The target was dihydrofolate reductase from Pterygota.

Target sequence: MEPKLELMVAACSNMGIGFKGDLPWHLPSEKEFFTKMTNSTEDGKKKNAVIMGRKTWESIPAHRRPLSGRINVVLTRNKDLRFGDEVVVCNSFEEAVSVLSSSRYKEQIERFWVIGGAPIYEAALNSPHCHRVYFTKIMAEYECDTFFPSMDFGKFETIPDPHVSDEIQEEQGVRYRYQVFQAKH

Starting minibinder sequence: MSEAEEIEEEIYKLKREIRALDDILRDRVKDLKDVREKIRESGEGSGERRKLIELYIAISIKFISNLIEFRRVVAQYIRALARKARNQ

Every structure and outcome here was predicted by a model, and none has been tested experimentally.

The first variant carried Ile24→Val in the binder's first helix, where the isoleucine lay against the target's Glu32, Thr35 and Lys36. The modelled interaction became much weaker, and the binder could no longer be placed reliably. Valine is one carbon shorter, so the starting design may have had too little grip elsewhere to spare that packing.

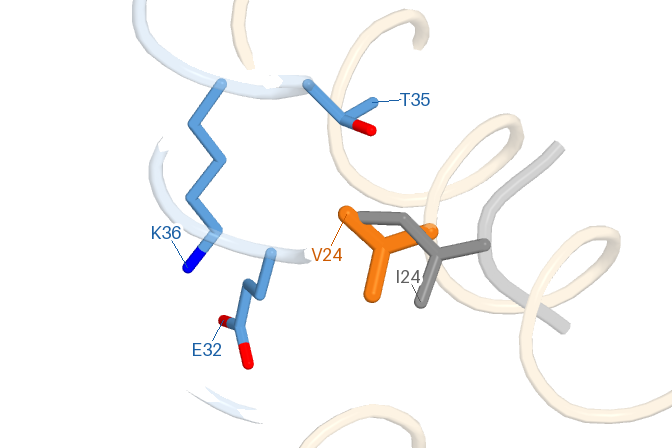
Ile24→Val beside the target's Glu32, Thr35 and Lys36, with the old side chain gray, the new one orange and target residues blue. These views use one predicted model apiece and draw its polar contacts as dashes; the description keeps to bonds found in a majority of the models.

Arg28→Leu replaced a first-helix arginine that formed a salt bridge with the target's Glu32, rested on its Pro28 and hydrogen-bonded to that proline's backbone. Predicted binding fell sharply, leaving no trustworthy pose. Leucine can pack but offers neither a charge nor a hydrogen-bond donor, which probably explains the loss.

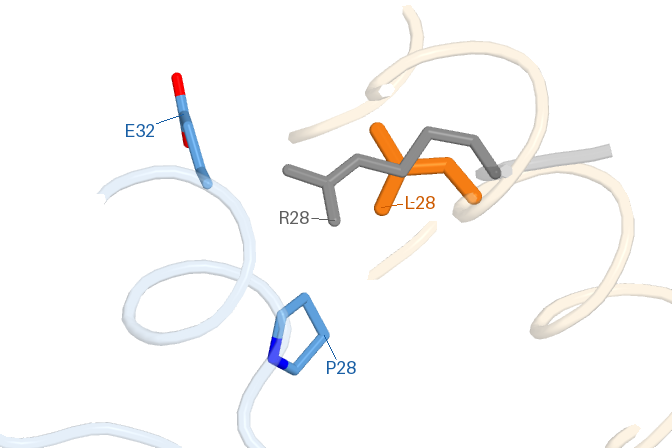
Arg28→Leu with the target's Pro28 and Glu32.

In the binder's second helix, Asn66→Ile removed an amide that hydrogen-bonded to the target's Glu32. This gave a far weaker modelled interaction and an uncertain placement. The likely cost was putting a branched hydrocarbon beside a carboxylate that needed polar partners.

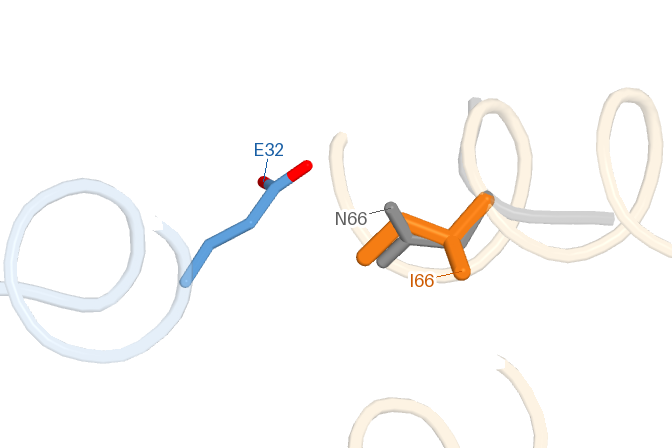
Asn66→Ile with the target's Glu32.

Ala20→Asp changed a small first-helix residue that sat against the target's Asn39. The modelled interaction weakened greatly, and no dependable pose emerged. Aspartate is costly to strip of water, and this close-fitting spot may have offered nothing in return.

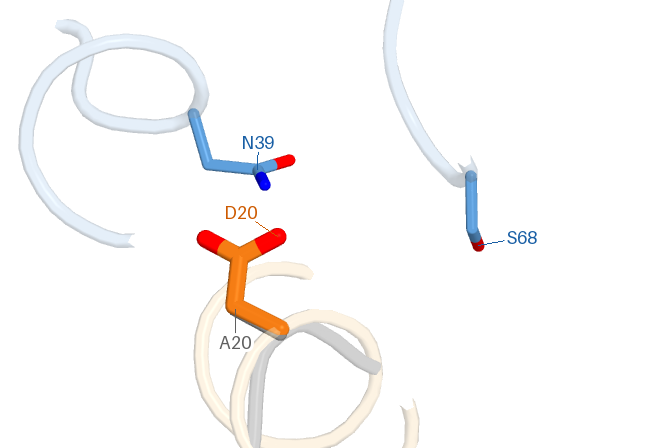
Ala20→Asp, laid onto the earlier design's pose, with the target's Asn39 and Ser68.

Tyr12→Arg/Arg16→Glu altered neighbouring turns of the first helix. The tyrosine had leaned on the target's Gly44 and Lys45, while the arginine had touched Gly44 and hydrogen-bonded to Thr41 and the backbones of Asn39 and Gly44. Modelled strength stayed about the same, so the starting design remained the reference, the best design so far. The new Arg12 kept the tyrosine's packing, though near the like charge of the target's Lys45. Glu16 met the target's Ser40 and hydrogen-bonded to both the side chain and backbone of Thr41. This loop apparently accepted different polar arrangements, although the two swaps could have offset each other.

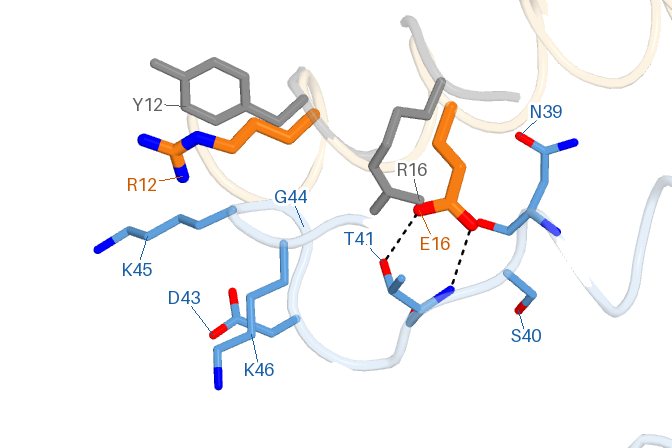
Tyr12→Arg/Arg16→Glu along the target's Asn39, Ser40, Thr41, Gly44 and Lys45.

Asp23→Gln/Glu54→Val neutralized an acid in each helix. Asp23 had made a salt bridge with the target's Arg70, whereas Glu54 only grazed its Gln172. The modelled interaction got weaker, and the binder's position became doubtful. Losing the salt bridge was the more plausible cause, but neither swap was tested alone.

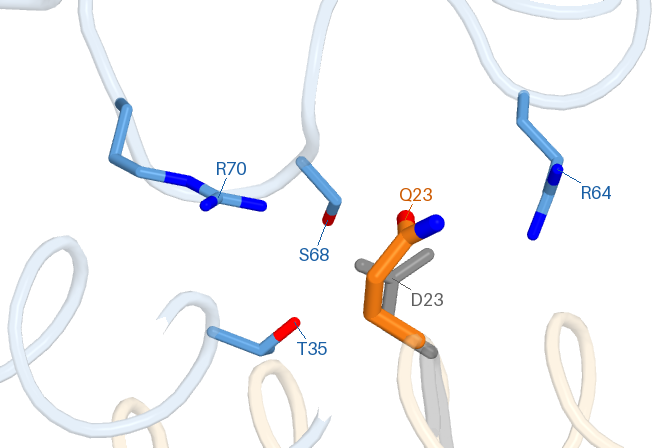
Asp23→Gln with the target's Thr35, Arg64, Ser68 and Arg70.

Glu54→Gln/Lys62→Glu changed the same peripheral glutamate along with a second-helix lysine that formed a salt bridge with the target's Glu32. A steep drop in predicted binding followed, with no convincing pose. Reversing the charge at binder position 62 would turn attraction into repulsion, a reasonable explanation even though the other swap could have contributed.

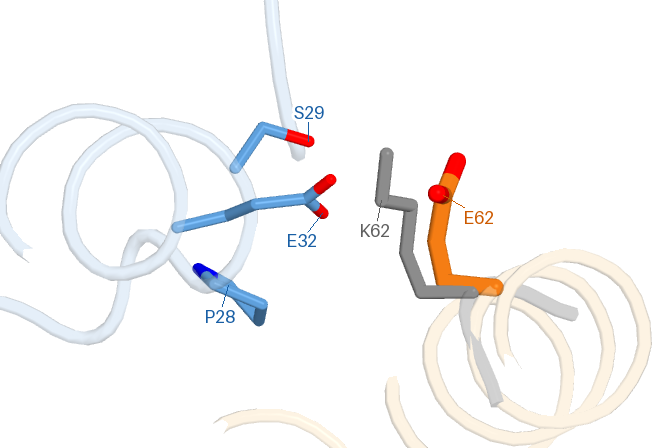
Lys62→Glu with the target's Pro28, Ser29 and Glu32.

Leu21→Trp/Leu55→Asp replaced a leucine in each helix. Leu21 scarcely reached the target's Lys36, while Leu55 nestled against its His26 and Gln172. The pair left the modelled interaction much weaker and the pose unresolved. Aspartate may have spoiled a nonpolar contact, or the bulky tryptophan may have disturbed the binder's own packing.

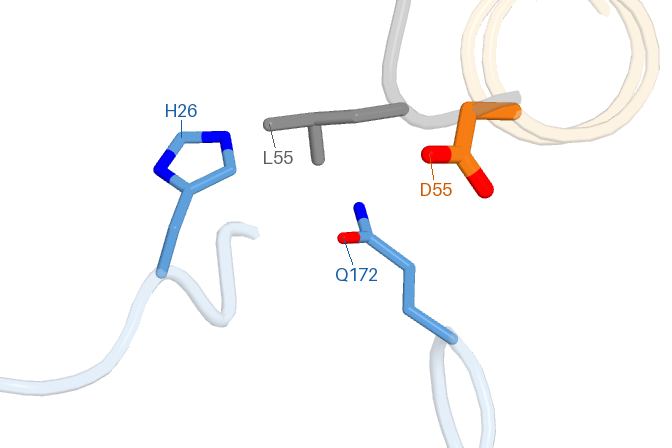
Leu55→Asp with the target's His26 and Gln172.

Lys13→Asp reversed the charge of a first-helix residue that only brushed the target's Thr41, Glu42 and Gly44. The modelled interaction weakened. The aspartate retained just a glancing contact with the target's Glu42, and farther along the helix the binder's Asp27 lost its salt bridge to the target's Lys31. Although new hydrogen bonds appeared elsewhere, an added negative charge probably suited the loop bearing Glu42 and Asp43 poorly.

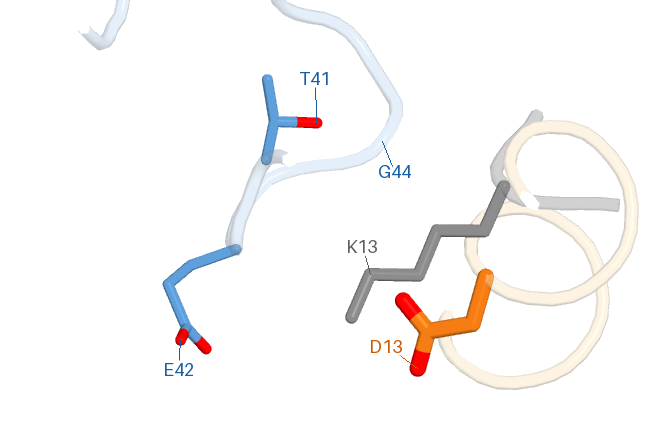
Lys13→Asp with the target's Thr41, Glu42 and Gly44.

Arg16→Met/Arg19→Gln removed two positive charges from the first helix. Arg16 had hydrogen-bonded to the target's Asn39, Thr41 and Gly44, and Arg19 had skimmed its Ser68 and Gly69. Predicted binding was essentially unchanged, and the reference stood. Methionine made no lasting contact, while glutamine skimmed the same residues as before. Elsewhere, the binder's Asp23 gained a hydrogen bond to the target's Ser68, and its Arg26 and Lys30 settled against the target's Arg64 and Pro61, respectively. Either the hydrogen bonds of Arg16 mattered little or these adjustments made up for them.

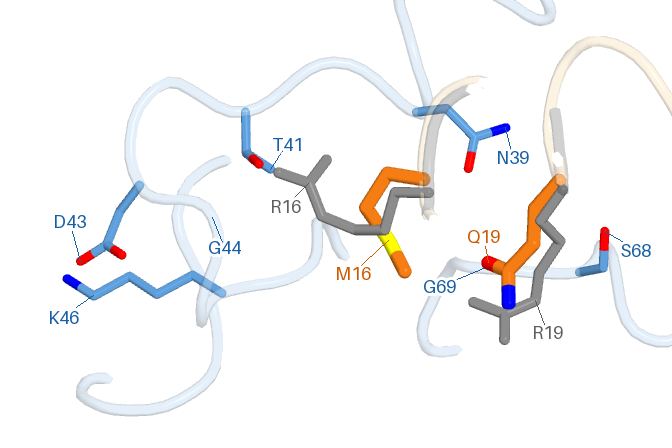
Arg16→Met/Arg19→Gln near the target's Asn39, Thr41, Gly44, Ser68 and Gly69.

Lys30→Trp changed a residue late in the first helix that lay against the target's His63. The modelled interaction became much stronger, and this variant became the reference. Tryptophan kept the packing with His63 and added a hydrogen bond to it. A broad, rigid ring probably covered this surface better than a flexible lysine, and it also removed a positive charge near the target's Arg64.

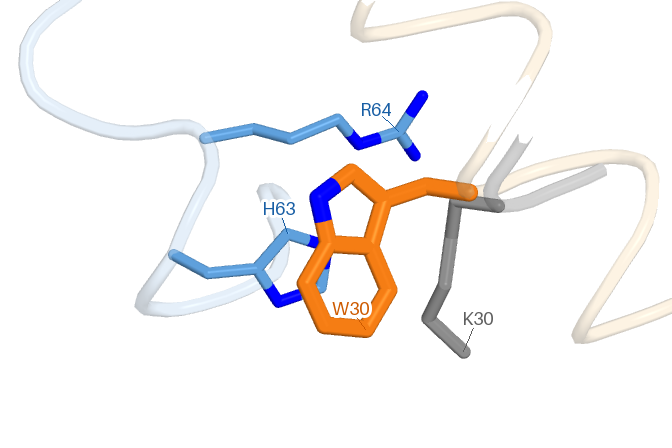
Lys30→Trp with the target's His63 and Arg64.

On that new reference, Trp30→Tyr exchanged the ring touching the target's His63 for a smaller one. There was no appreciable change in the modelled interaction, and tryptophan was retained. Tyrosine rested on the target's Pro61 instead, without the bond to His63. This suggested that an uncharged aromatic side chain mattered more than that particular hydrogen bond.

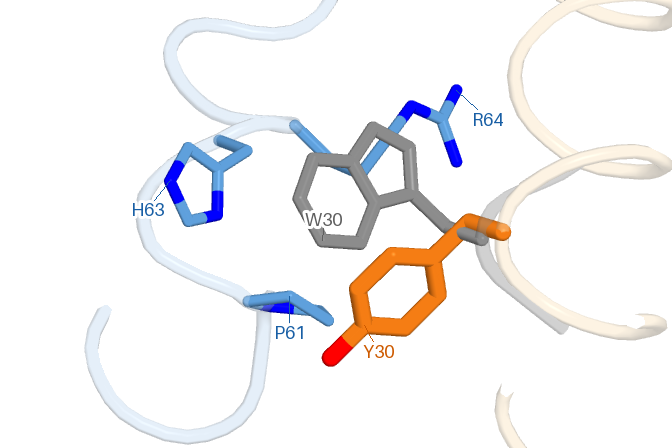
Trp30→Tyr with the target's Pro61, His63 and Arg64.

Arg16→Tyr replaced an arginine that, in this reference, touched the target's Thr41 and Gly44 and hydrogen-bonded to Thr41 and the backbone of Lys46. The result was a weaker modelled interaction. Tyrosine lay against the target's Asn39 and Ser40, hydrogen-bonding to the serine, while the binder's Glu9 lost its bond to the target's Gly44 backbone. Since glutamate and methionine had been tolerated in earlier paired swaps, the trouble may have been a stiff ring shifting the helix against the loop more than the loss of arginine itself.

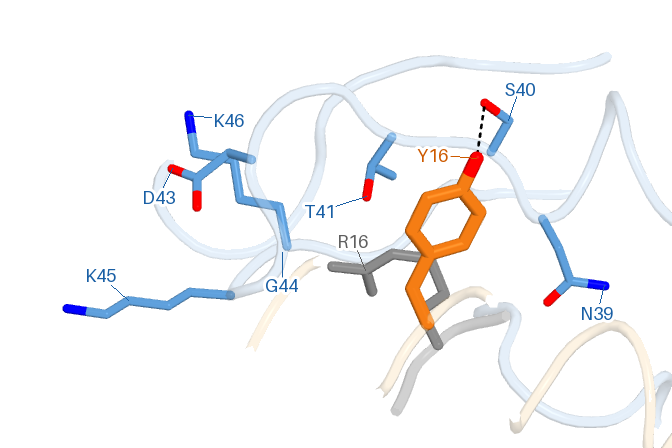
Arg16→Tyr with the target's Asn39, Ser40, Thr41, Gly44 and Lys46.

Asp23→Tyr/Ile24→Asn changed the middle of the first helix. Asp23 had touched the target's Thr35 and paired with its Arg70, and Ile24 had fitted against its Glu32, Thr35 and Lys36. Here the modelled interaction grew far weaker. Tyrosine reached the target's Thr35 and Ser68 but could not replace the salt bridge, and asparagine made only faint contact with Glu32 and Thr35. The binder's Lys13 and Trp30 also lost hydrogen bonds, despite a new salt bridge from its Asp34 to the target's Arg64. Giving up a central charge pair and nonpolar packing together probably loosened the helix, though their shares could not be separated.

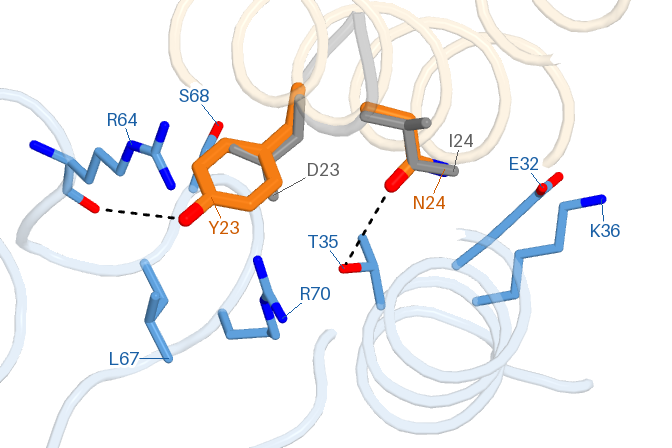
Asp23→Tyr/Ile24→Asn with the target's Glu32, Thr35, Lys36, Ser68 and Arg70.

Ala20→Val/Asn87→Ala enlarged the residue against the target's Asn39 and trimmed one at the end of the second helix that had no persistent target contact. The modelled interaction got stronger, and both swaps joined Trp30 in the reference. Valine touched the target's Lys36 as well as Asn39, while Ala87 stayed clear of the target. Extra nonpolar packing at position 20 was the likelier cause and fitted the earlier loss with aspartate, but alanine might also have steadied the helix. The binder's Trp30 lost its hydrogen bond to the target's His63, again suggesting that bond was dispensable.

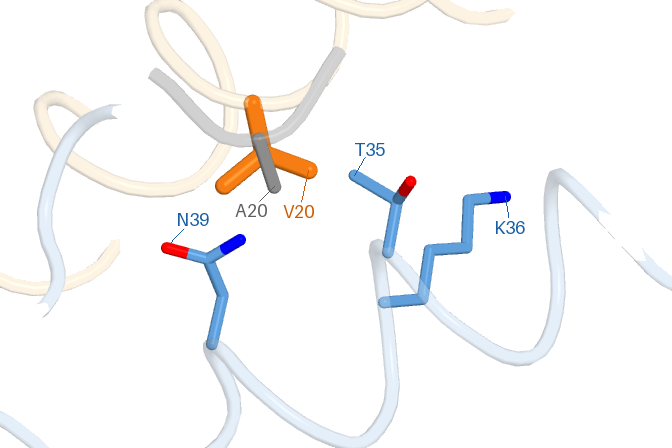
Ala20→Val with the target's Thr35, Lys36 and Asn39.

Asp34→Glu lengthened a first-helix acid that had no regular partner on the target. Modelled strength held level, and the swap was not kept. Glutamate found no partner either, so a similar charge away from the interface presumably had little to alter.

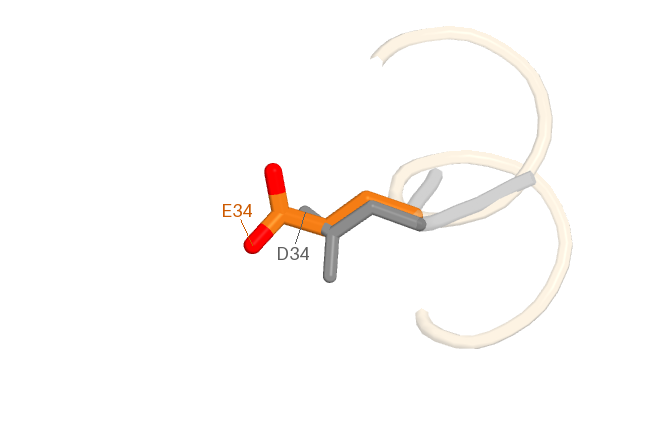
Asp34→Glu, with no target residue close enough to be drawn.

Ile24→Val was then tried on the current reference, where the isoleucine pressed against the target's Thr35 and Lys36. The modelled interaction was about as strong as before, and isoleucine stayed. Valine touched the target's Glu32 and Thr35. The binder's Arg16 gained bonds to the target's Asn39, while its Glu9 and Lys13 lost theirs to the nearby loop. The same swap had been very costly in the starting design, so Trp30 and Val20 may have supplied enough support to absorb it. A swap's effect can depend on the rest of the binder.

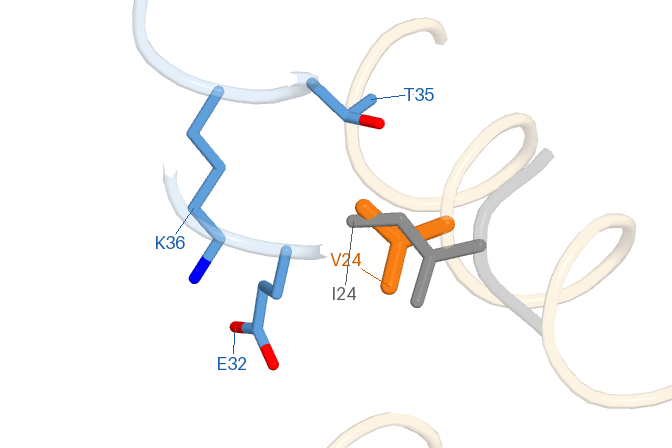
Ile24→Val with the target's Glu32, Thr35 and Lys36.

The best design overall carried Ala20→Val/Lys30→Trp/Asn87→Ala, with a confidently predicted interface and a much stronger modelled interaction than the start.

Final sequence: MSEAEEIEEEIYKLKREIRVLDDILRDRVWDLKDVREKIRESGEGSGERRKLIELYIAISIKFISNLIEFRRVVAQYIRALARKARAQ

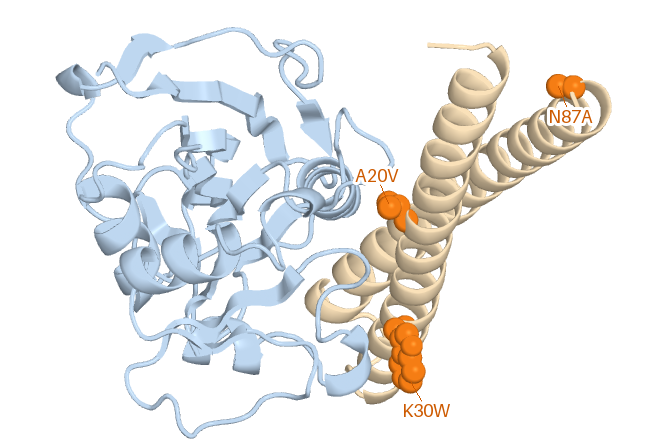
The whole final complex, with the target pale blue, the binder pale orange and side chains that differ from the start as orange spheres.

For this target, the predictions favored a binder with an aromatic ring at position 30, by the target's Pro61 and His63, and compact nonpolar side chains at 20 and 24, against its Thr35, Lys36 and Asn39. They also favored surrounding the target's Glu32 with positive charges and hydrogen-bond donors, supplied by the binder's Arg28, Lys62 and Asn66. Binder acids at 23, 27 and 31 complemented the target's Lys31, Arg64 and Arg70, and Leu55 covered its His26 and Gln172. The evidence for positions 23, 55 and 62 came from paired swaps, and that for 27 and 31 from contacts alone. Binder positions 12, 16, 19 and 34 appeared more forgiving.

The predictions argued against acids at binder positions 13 and 20, tyrosine at 16, and nonpolar replacements at 28 or 66. With less certainty, they also disfavored acids at 55 or 62, a polar residue at 24, and losing the negative charge at 23.